# A minibinder against a bacterial DUF5615 protein

The surface this binder covered, on a bacterial DUF5615 domain-containing protein, had two parts: a largely hydrophobic helical patch and a neighboring set of strands bearing arginines and a histidine. All structures and outcomes here came from computation rather than experiment.

Target sequence: MLKFFADENVHSEIISSLREKSLDIMTVFDAALAGRKDYEILEYCQKRGFILLTGDKDFGGLLEFGCLFGKGKVVLFRYTLINIQKIVSEFMEMLKNEEKKLLDCKSVLVVLTEGRYRIHCPK

Starting binder, 84 residues: NKFYKAFSSKNMSDEELDEYFSFLEDLYEELVEAYKENPKNFRKNAYKIIKKKTDQGGFDFEFFLRRFKYIIKFAREYAEEEQQ

Here is the predicted structure of the unmutated complex.
């Protein structure tokens, strides 16, 4: 149903824990796309209907603009402290609450932080 | 500079985040309109628009372009897709 793609900036324990919850997650390493330019990853995900998972704060501006221009669906992890179980729990809560928007919006940006998230769906 | 938090990945208040997305949406709408009105001079006009908006918003123009290096490409592509 929902399909995810994680870039190299998402902590591997987050990916493993989400996969244990039966989420369909491909990584940049699984796809042999390590080292590709940021916009190439975003376009790859857009073409395949993948929701991009990333923790790259410097990449975030490009992703924010790409989402505003209809270039895909992105979840940005902006945690200051890495607590794997807390991050996974908050991601799963967001997913439970927002699954319909993640499916239905042409493009979407979710920003996860400690204890809360924001979701932006242009249009 | 009111948008420095977005560049540093620090937590933003709800109001700050709304202002940030509003600024970006306004900018992209102006760029899309500029392309539609004059595609031949779009790049030149886009730089003028970005310079003006970043000056008004308190951003450094060169830093903004480095952070959003594909903004002109994406705006053009969006405008072309809307016309289909």
């Amino acid at each position: 149903m929902l399909k995810f793609f994680a870039d190299e900036n998402v902590h591997s324990e987050i990916i493993s824990s989400l996969r244990e919850k039966s989420l369909d997650i491909m990584t940049v390493f699984d796809a042999a796309l390590a080292g590709r330019k940021d916009y190439e990853i975003l376009e790859y995900c857009q073409k395949r209907g993948f929701i991009l998972l990333t923790g790259d704060k410097d990449f975030g501006g490009l992703l924010e603009f790409g989402c505003l221009f209809g270039k895909g669906k992105v979840v940005l992890f902006r945690y200051t402290l890495i607590n794997i179980q807390k991050i996974v729990s908050e991601f799963m809560e967001m997913l439970k609450n927002e699954e319909k928007k993640l499916l239905d919006c042409k493009s979407v940006l979710v920003v996860l932080t400690e204890g809360r998230y924001r979701i932006h769906c242009p249009k | 500079n009111k948008f420095y938090k977005a560049f540093s990945s620090k937590n933003m208040s709800d109001e700050e985040l709304d202002e940030y997305f509003s600024f970006l949406e306004d900018l992209y709408e102006e760029l899309v309109e500029a392309y539609k009105e004059n595609p031949k001079n779009f790049r030149k006009n886009a730089y003028k628009i970005i310079k003006k908006k970043t000056d008004q918003g308190g951003f450094d123009f060169e830093f903004f372009l480095r952070r959003f290096k594909y903004i002109i490409k994406f705006a053009r592509e969006y405008a072309e897709e809307e016309q289909q």

At the outset, the binder's third helix lay across the target's Tyr39, Leu62, Phe65 and Phe69. Its first helix reached from that patch to the target's Arg118 and His120, preceded by a loop near the target's Arg78. Each variant was made from, and compared with, the current lead, initially the starting design.

## The edges of the helical patch

Leu27Phe, in the first helix, was predicted to leave binding about the same. Leucine had only grazed the target's Phe65, and the larger ring found no lasting partner as the binder shifted.

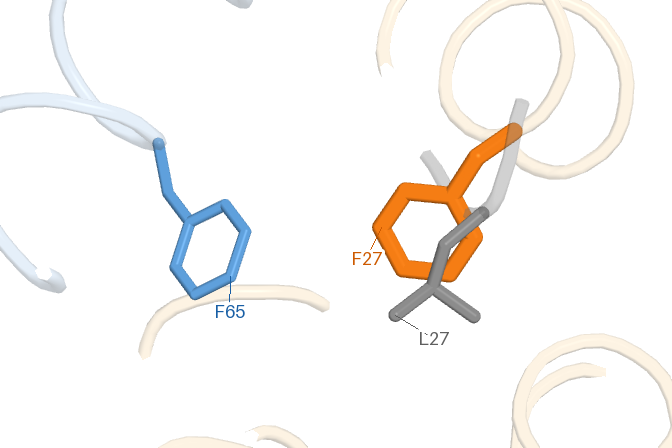
Leu27Phe beside the target's Phe65, with the old side chain gray, the new one orange and target residues blue. Dashes in these pictures mark polar contacts in a single prediction; the description keeps to bonds found in a majority of the models.

Lys10Thr+Leu27Lys was predicted to bind worse. The original residues had brushed the target's Arg78 and Phe65, respectively. The variant could not be placed reliably, so the cause remained uncertain.

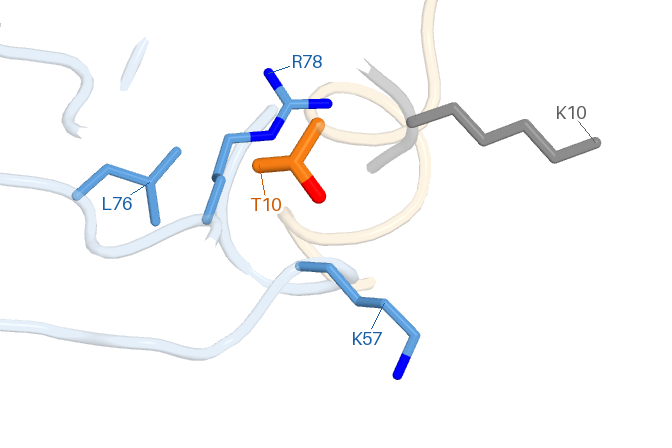
Lys10Thr with the target's Lys57, Leu76 and Arg78, the variant laid onto the earlier pose.

With Leu27Gln+Tyr70Phe, predicted affinity decreased, again without a trustworthy pose. Tyr70, in the third helix, had rested on the target's Tyr39 and Leu62. Both weaker variants put a polar residue at binder position 27, perhaps unwelcome near a hydrophobic patch, but neither isolated that change.

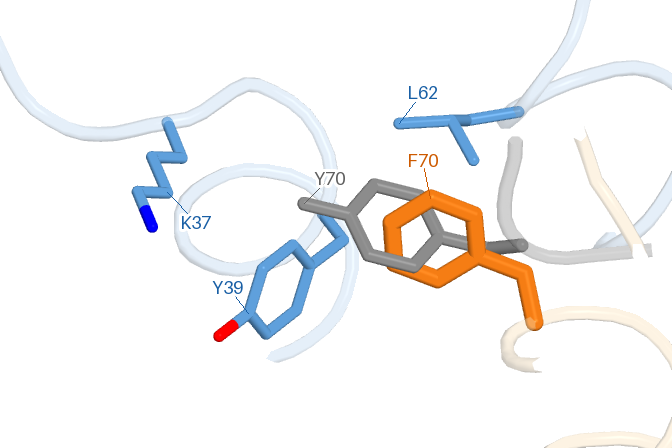
Tyr70Phe with the target's Lys37, Tyr39 and Leu62.

## The loop and the adjoining helices

Ser9Asp made no appreciable difference to predicted affinity. The loop serine had scarcely met the target's Arg78, whereas aspartate formed a backbone hydrogen bond to it, though no salt bridge. Elsewhere, the binder's Lys73 lost its salt bridge to the target's Glu43.

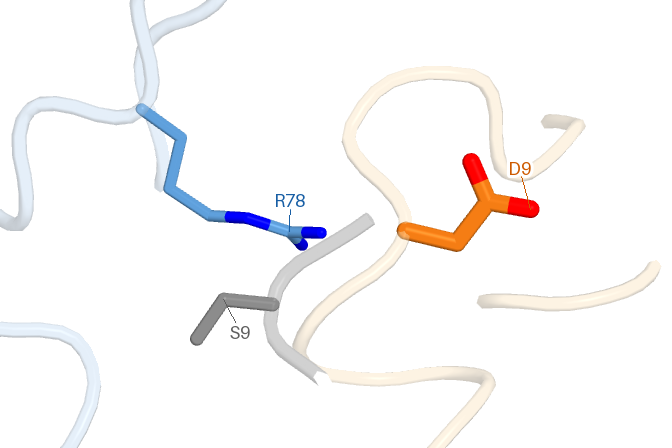
Ser9Asp and the target's Arg78, the old binder laid onto the new pose.

Phe68Gln, in the third helix, was predicted to bind about as well as the current lead. Phenylalanine had lain against the target's Gly61 and Phe65, and glutamine held neither. The binder shifted and its Glu81 paired with the target's Lys106, possibly compensating.

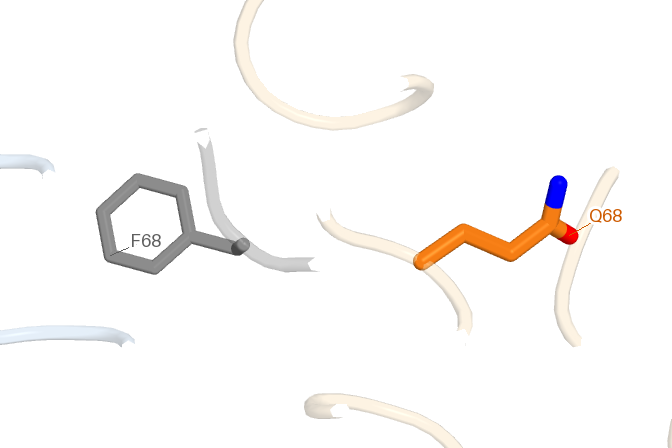
Phe68Gln, the old binder laid onto the new pose, with no target residue close enough to draw.

Asn11Ser left predicted affinity essentially unchanged. A glancing contact with the target's Arg78 disappeared, suggesting that this loop side chain had contributed little.

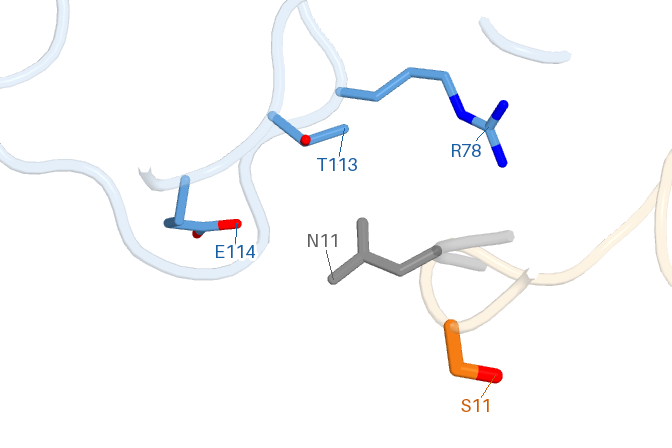
Asn11Ser with the target's Arg78, Thr113 and Glu114.

Leu17Glu, in the first helix, was predicted neither to improve nor to impair binding. Glutamate kept leucine's packing against the target's Arg118 and added a salt bridge. However, the pose moved and the binder's Glu25 lost its hydrogen bond to the target's His120, which may have offset the new pairing.

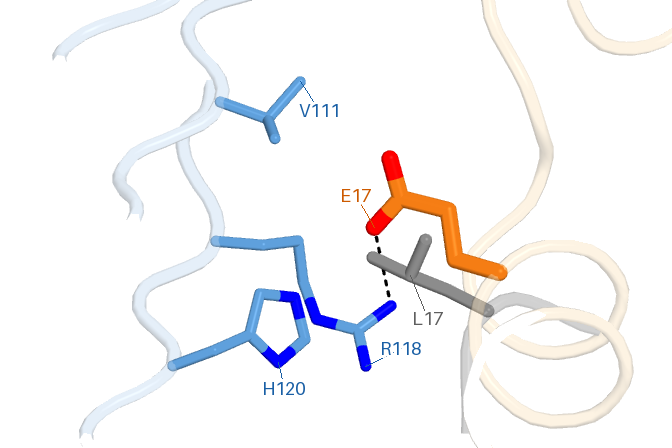
Leu17Glu with the target's Val111, Arg118 and His120.

Leu17Lys+Leu24Met was predicted to diminish binding. Leu17 had leaned on the target's Arg118, and Leu24, further along the helix, on its Phe65 and Leu68. Repulsion between lysine and arginine was plausible, but two substitutions and an uncertain pose left that unproven.

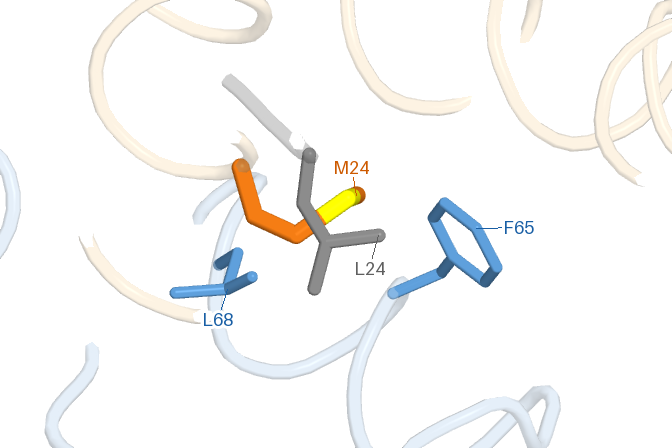
Leu24Met with the target's Phe65 and Leu68.

For Ser9Met+Tyr78Glu, predicted binding stayed roughly level, although the pose was unreliable. The variant enlarged the loop serine near the target's Arg78 and removed a third-helix ring that had rested on the target's Phe69. What the replacements touched could not be established.

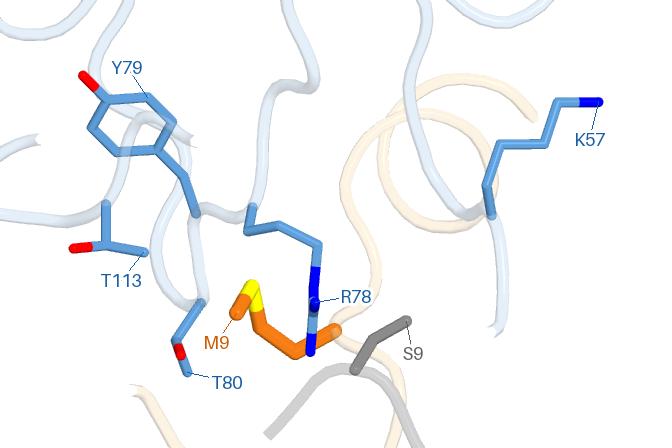
Ser9Met with the target's Lys57, Arg78, Tyr79, Thr80 and Thr113.

Leu24Tyr was predicted to have little effect on binding. In a shifted pose, tyrosine kept the target's Leu68 but exchanged its Phe65 for Phe59, apparently trading one hydrophobic contact for a comparable one.

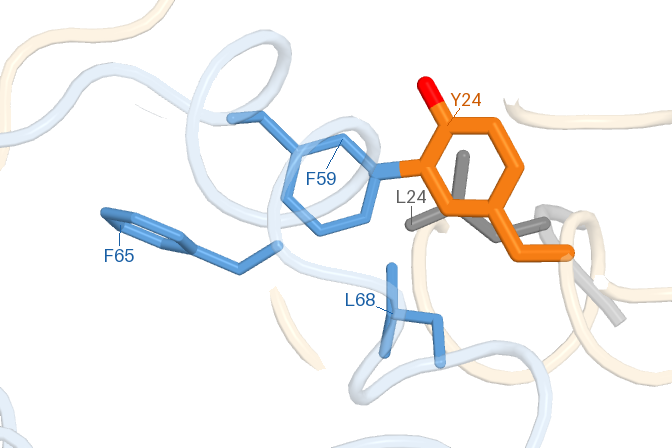
Leu24Tyr with the target's Phe59, Phe65 and Leu68.

Predicted affinity held steady with Met12Phe+Glu25Asp. Loop position 12, previously without a stable partner, gained a backbone hydrogen bond to the target's Arg116. The shorter acid at position 25 still hydrogen-bonded to the target's His120 but no longer reached its Leu68.

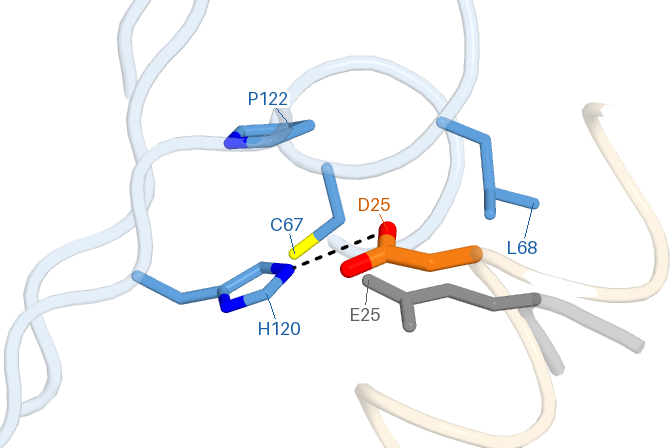
Glu25Asp with the target's Cys67, Leu68, His120 and Pro122.

Ser9Leu was also predicted to bind much like the current lead. Where serine had skimmed the target's Arg78, leucine settled on its Val111. The pose shifted, and the binder's Asp14 lost a backbone hydrogen bond to the target's Arg118. None of the substitutions so far was kept.

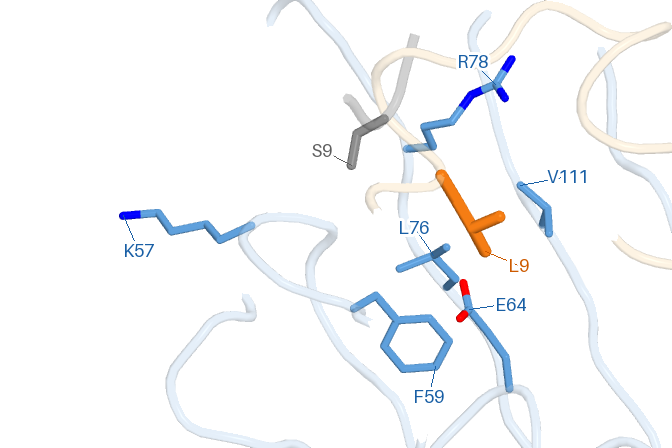
Ser9Leu with target residues including Leu76, Arg78 and Val111.

## The two ends of the first helix

Lys10Leu+Tyr28Arg was predicted to bind far better and became the current lead. In the loop, lysine had hardly touched the target's like-charged Arg78, whereas leucine lay against both that arginine and the target's Thr113. In the helix, Tyr28 had contacted only the target's Phe69. Arginine kept that contact, added packing on the target's Leu68 and hydrogen-bonded to the backbone of its Leu68 and Lys123.

Arginine's long stem can cover hydrophobic surface while its tip donates hydrogen bonds, which seemed to suit this rim. The binder also shifted, bringing its Phe63, Arg67 and Phe74 onto the target's Phe65, while its Asp18 lost a salt bridge to the target's Arg118. Neither substitution could be credited separately.

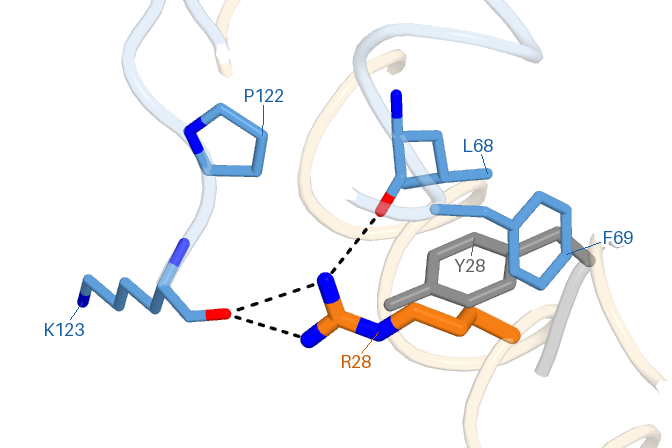
Tyr28Arg with the target's Leu68, Phe69, Pro122 and Lys123.

## Across the helical patch

Leu24Ile+Arg67Lys was predicted to impair binding. Isoleucine added the target's Phe65 and Phe69 to leucine's contact with Leu68. In the third helix, however, lysine kept only the target's Phe65, where arginine had also covered Gly61. The binder's Arg28 lost its packing on the target's Leu68 and its bond to the Lys123 backbone, so the losses may have outweighed the extra packing.

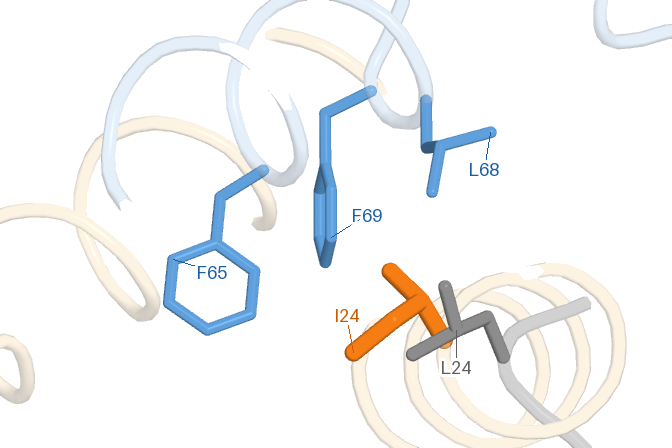
Leu24Ile with the target's Phe65, Leu68 and Phe69.

Predicted affinity decreased sharply with Ala75Val+Glu81Tyr, both in the third helix. Valine met the target's Phe69 just as alanine had. Glutamate, though, had formed salt bridges with the target's Lys71 and Lys106, and tyrosine merely grazed Lys106. Losing that charge pairing was the likeliest cause, although valine's branched shape also suits helices poorly.

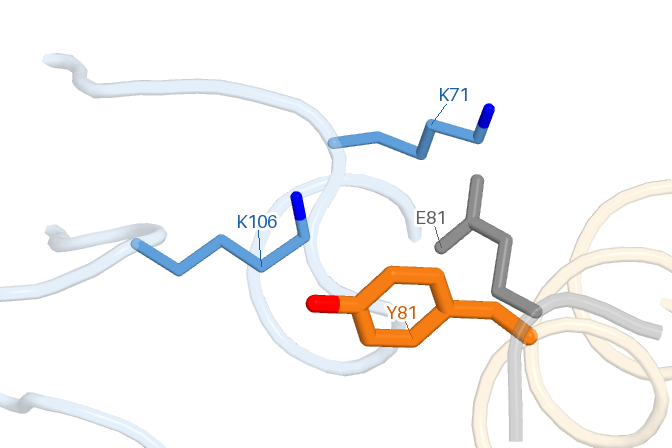
Glu81Tyr with the target's Lys71 and Lys106.

## The strands

Ser9Ile was predicted to improve binding and was carried forward. In the current lead, serine had made a backbone hydrogen bond to the target's Arg118. In the new pose, isoleucine bonded through the backbone to the target's Arg78 and nestled against its Leu63 and Leu76, while the binder's Ser8 engaged the target's Asp58. Leucine here had been neutral in the starting design, so the gain probably depended on side-chain shape or the altered surroundings, beyond hydrophobicity alone.

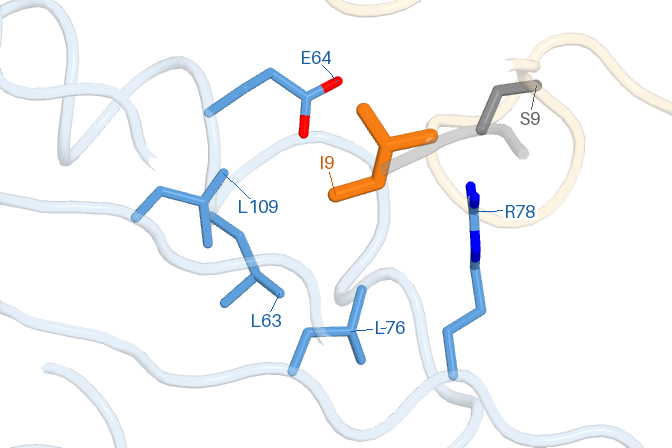
Ser9Ile with the target's Leu63, Glu64, Leu76, Arg78 and Leu109.

Leu17Glu+Phe21Val, both in the first helix, was predicted to bind far worse. Position 17 left the target's Val111 to hydrogen-bond with its His120. Phe21 had spanned the target's Glu64, Leu109 and His120, whereas the small valine touched only Leu68 and His120. The binder's Ile9 also lost its hydrophobic partners. Because Leu17Glu alone had been neutral, suspicion fell on the missing ring, though that earlier comparison involved a different lead.

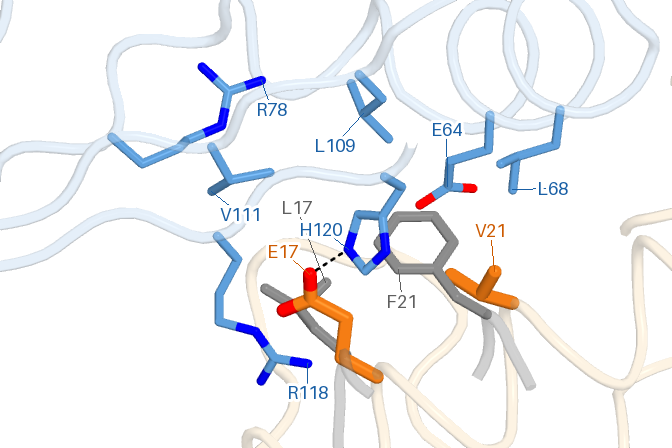
Leu17Glu+Phe21Val with target residues including Glu64, Leu68, Leu109, Val111 and His120.

## The aromatic face of the third helix

Phe63Tyr+Tyr70Trp was predicted to boost binding and was kept. Phe63 had rested on the target's Gly61 and Phe65. Tyrosine retained Phe65 and both packed against and hydrogen-bonded to the target's Glu64, a natural partner for a hydroxyl. Tyr70 had no stable contact in the current lead, but the broader tryptophan covered the target's Tyr39, Gly61 and Leu62. Either substitution could have helped, as could the accompanying shift, in which the binder's Phe7 reached the target's Leu76 and its Ile9 left the target's Leu63 and lay against Arg118.

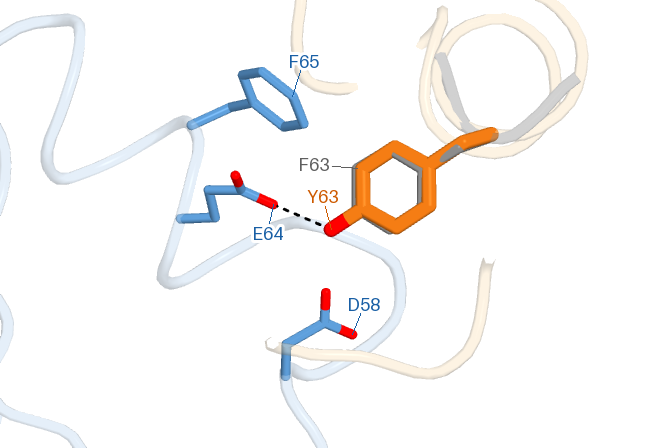
Phe63Tyr with the target's Asp58, Glu64 and Phe65, the old binder laid onto the new pose.

## What this surface asked of a binder

The best design overall combined Ser9Ile, Lys10Leu, Tyr28Arg, Phe63Tyr and Tyr70Trp. It was predicted to bind far better than the starting design, with a confidently modelled interface.

Final binder: NKFYKAFSILNMSDEELDEYFSFLEDLREELVEAYKENPKNFRKNAYKIIKKKTDQGGFDFEYFLRRFKWIIKFAREYAEEEQQ

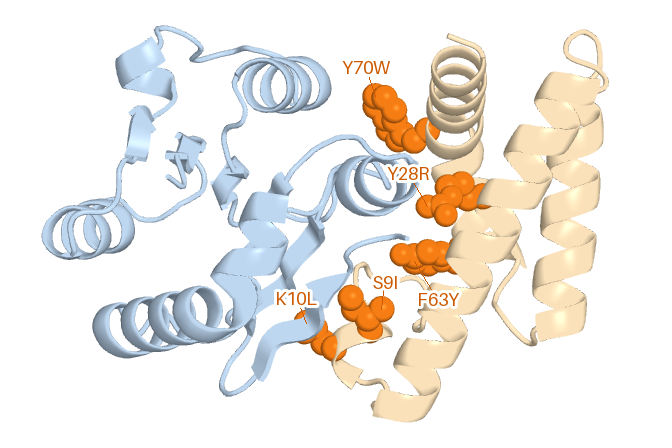
The final complex, with the target pale blue, the binder pale orange and side chains differing from the start as orange spheres.

On the helical patch, the predictions favored broad aromatic side chains: the binder's Trp70 and Phe74 over the target's Tyr39 and Leu62, and its Tyr63 between the target's Phe65 and Glu64. At the rim, they favored the binder's Arg28, which combined packing with bonds to the target's backbone, and an acid at position 81 facing the target's Lys71.

On the strands, they favored a hydrophobic binder loop, with Phe7, Ile9 and Leu10 covering the target's Leu76, Leu109, Val111, Thr113 and Arg118, plus a large ring at binder position 21 against the target's His120.

The changes to avoid were shrinking the binder's Phe21, removing the charge of Glu81, swapping Arg67 for lysine, and placing lysine at 17 or polar residues at 27. Each warning came from paired substitutions, so these remained inferences from predicted binding.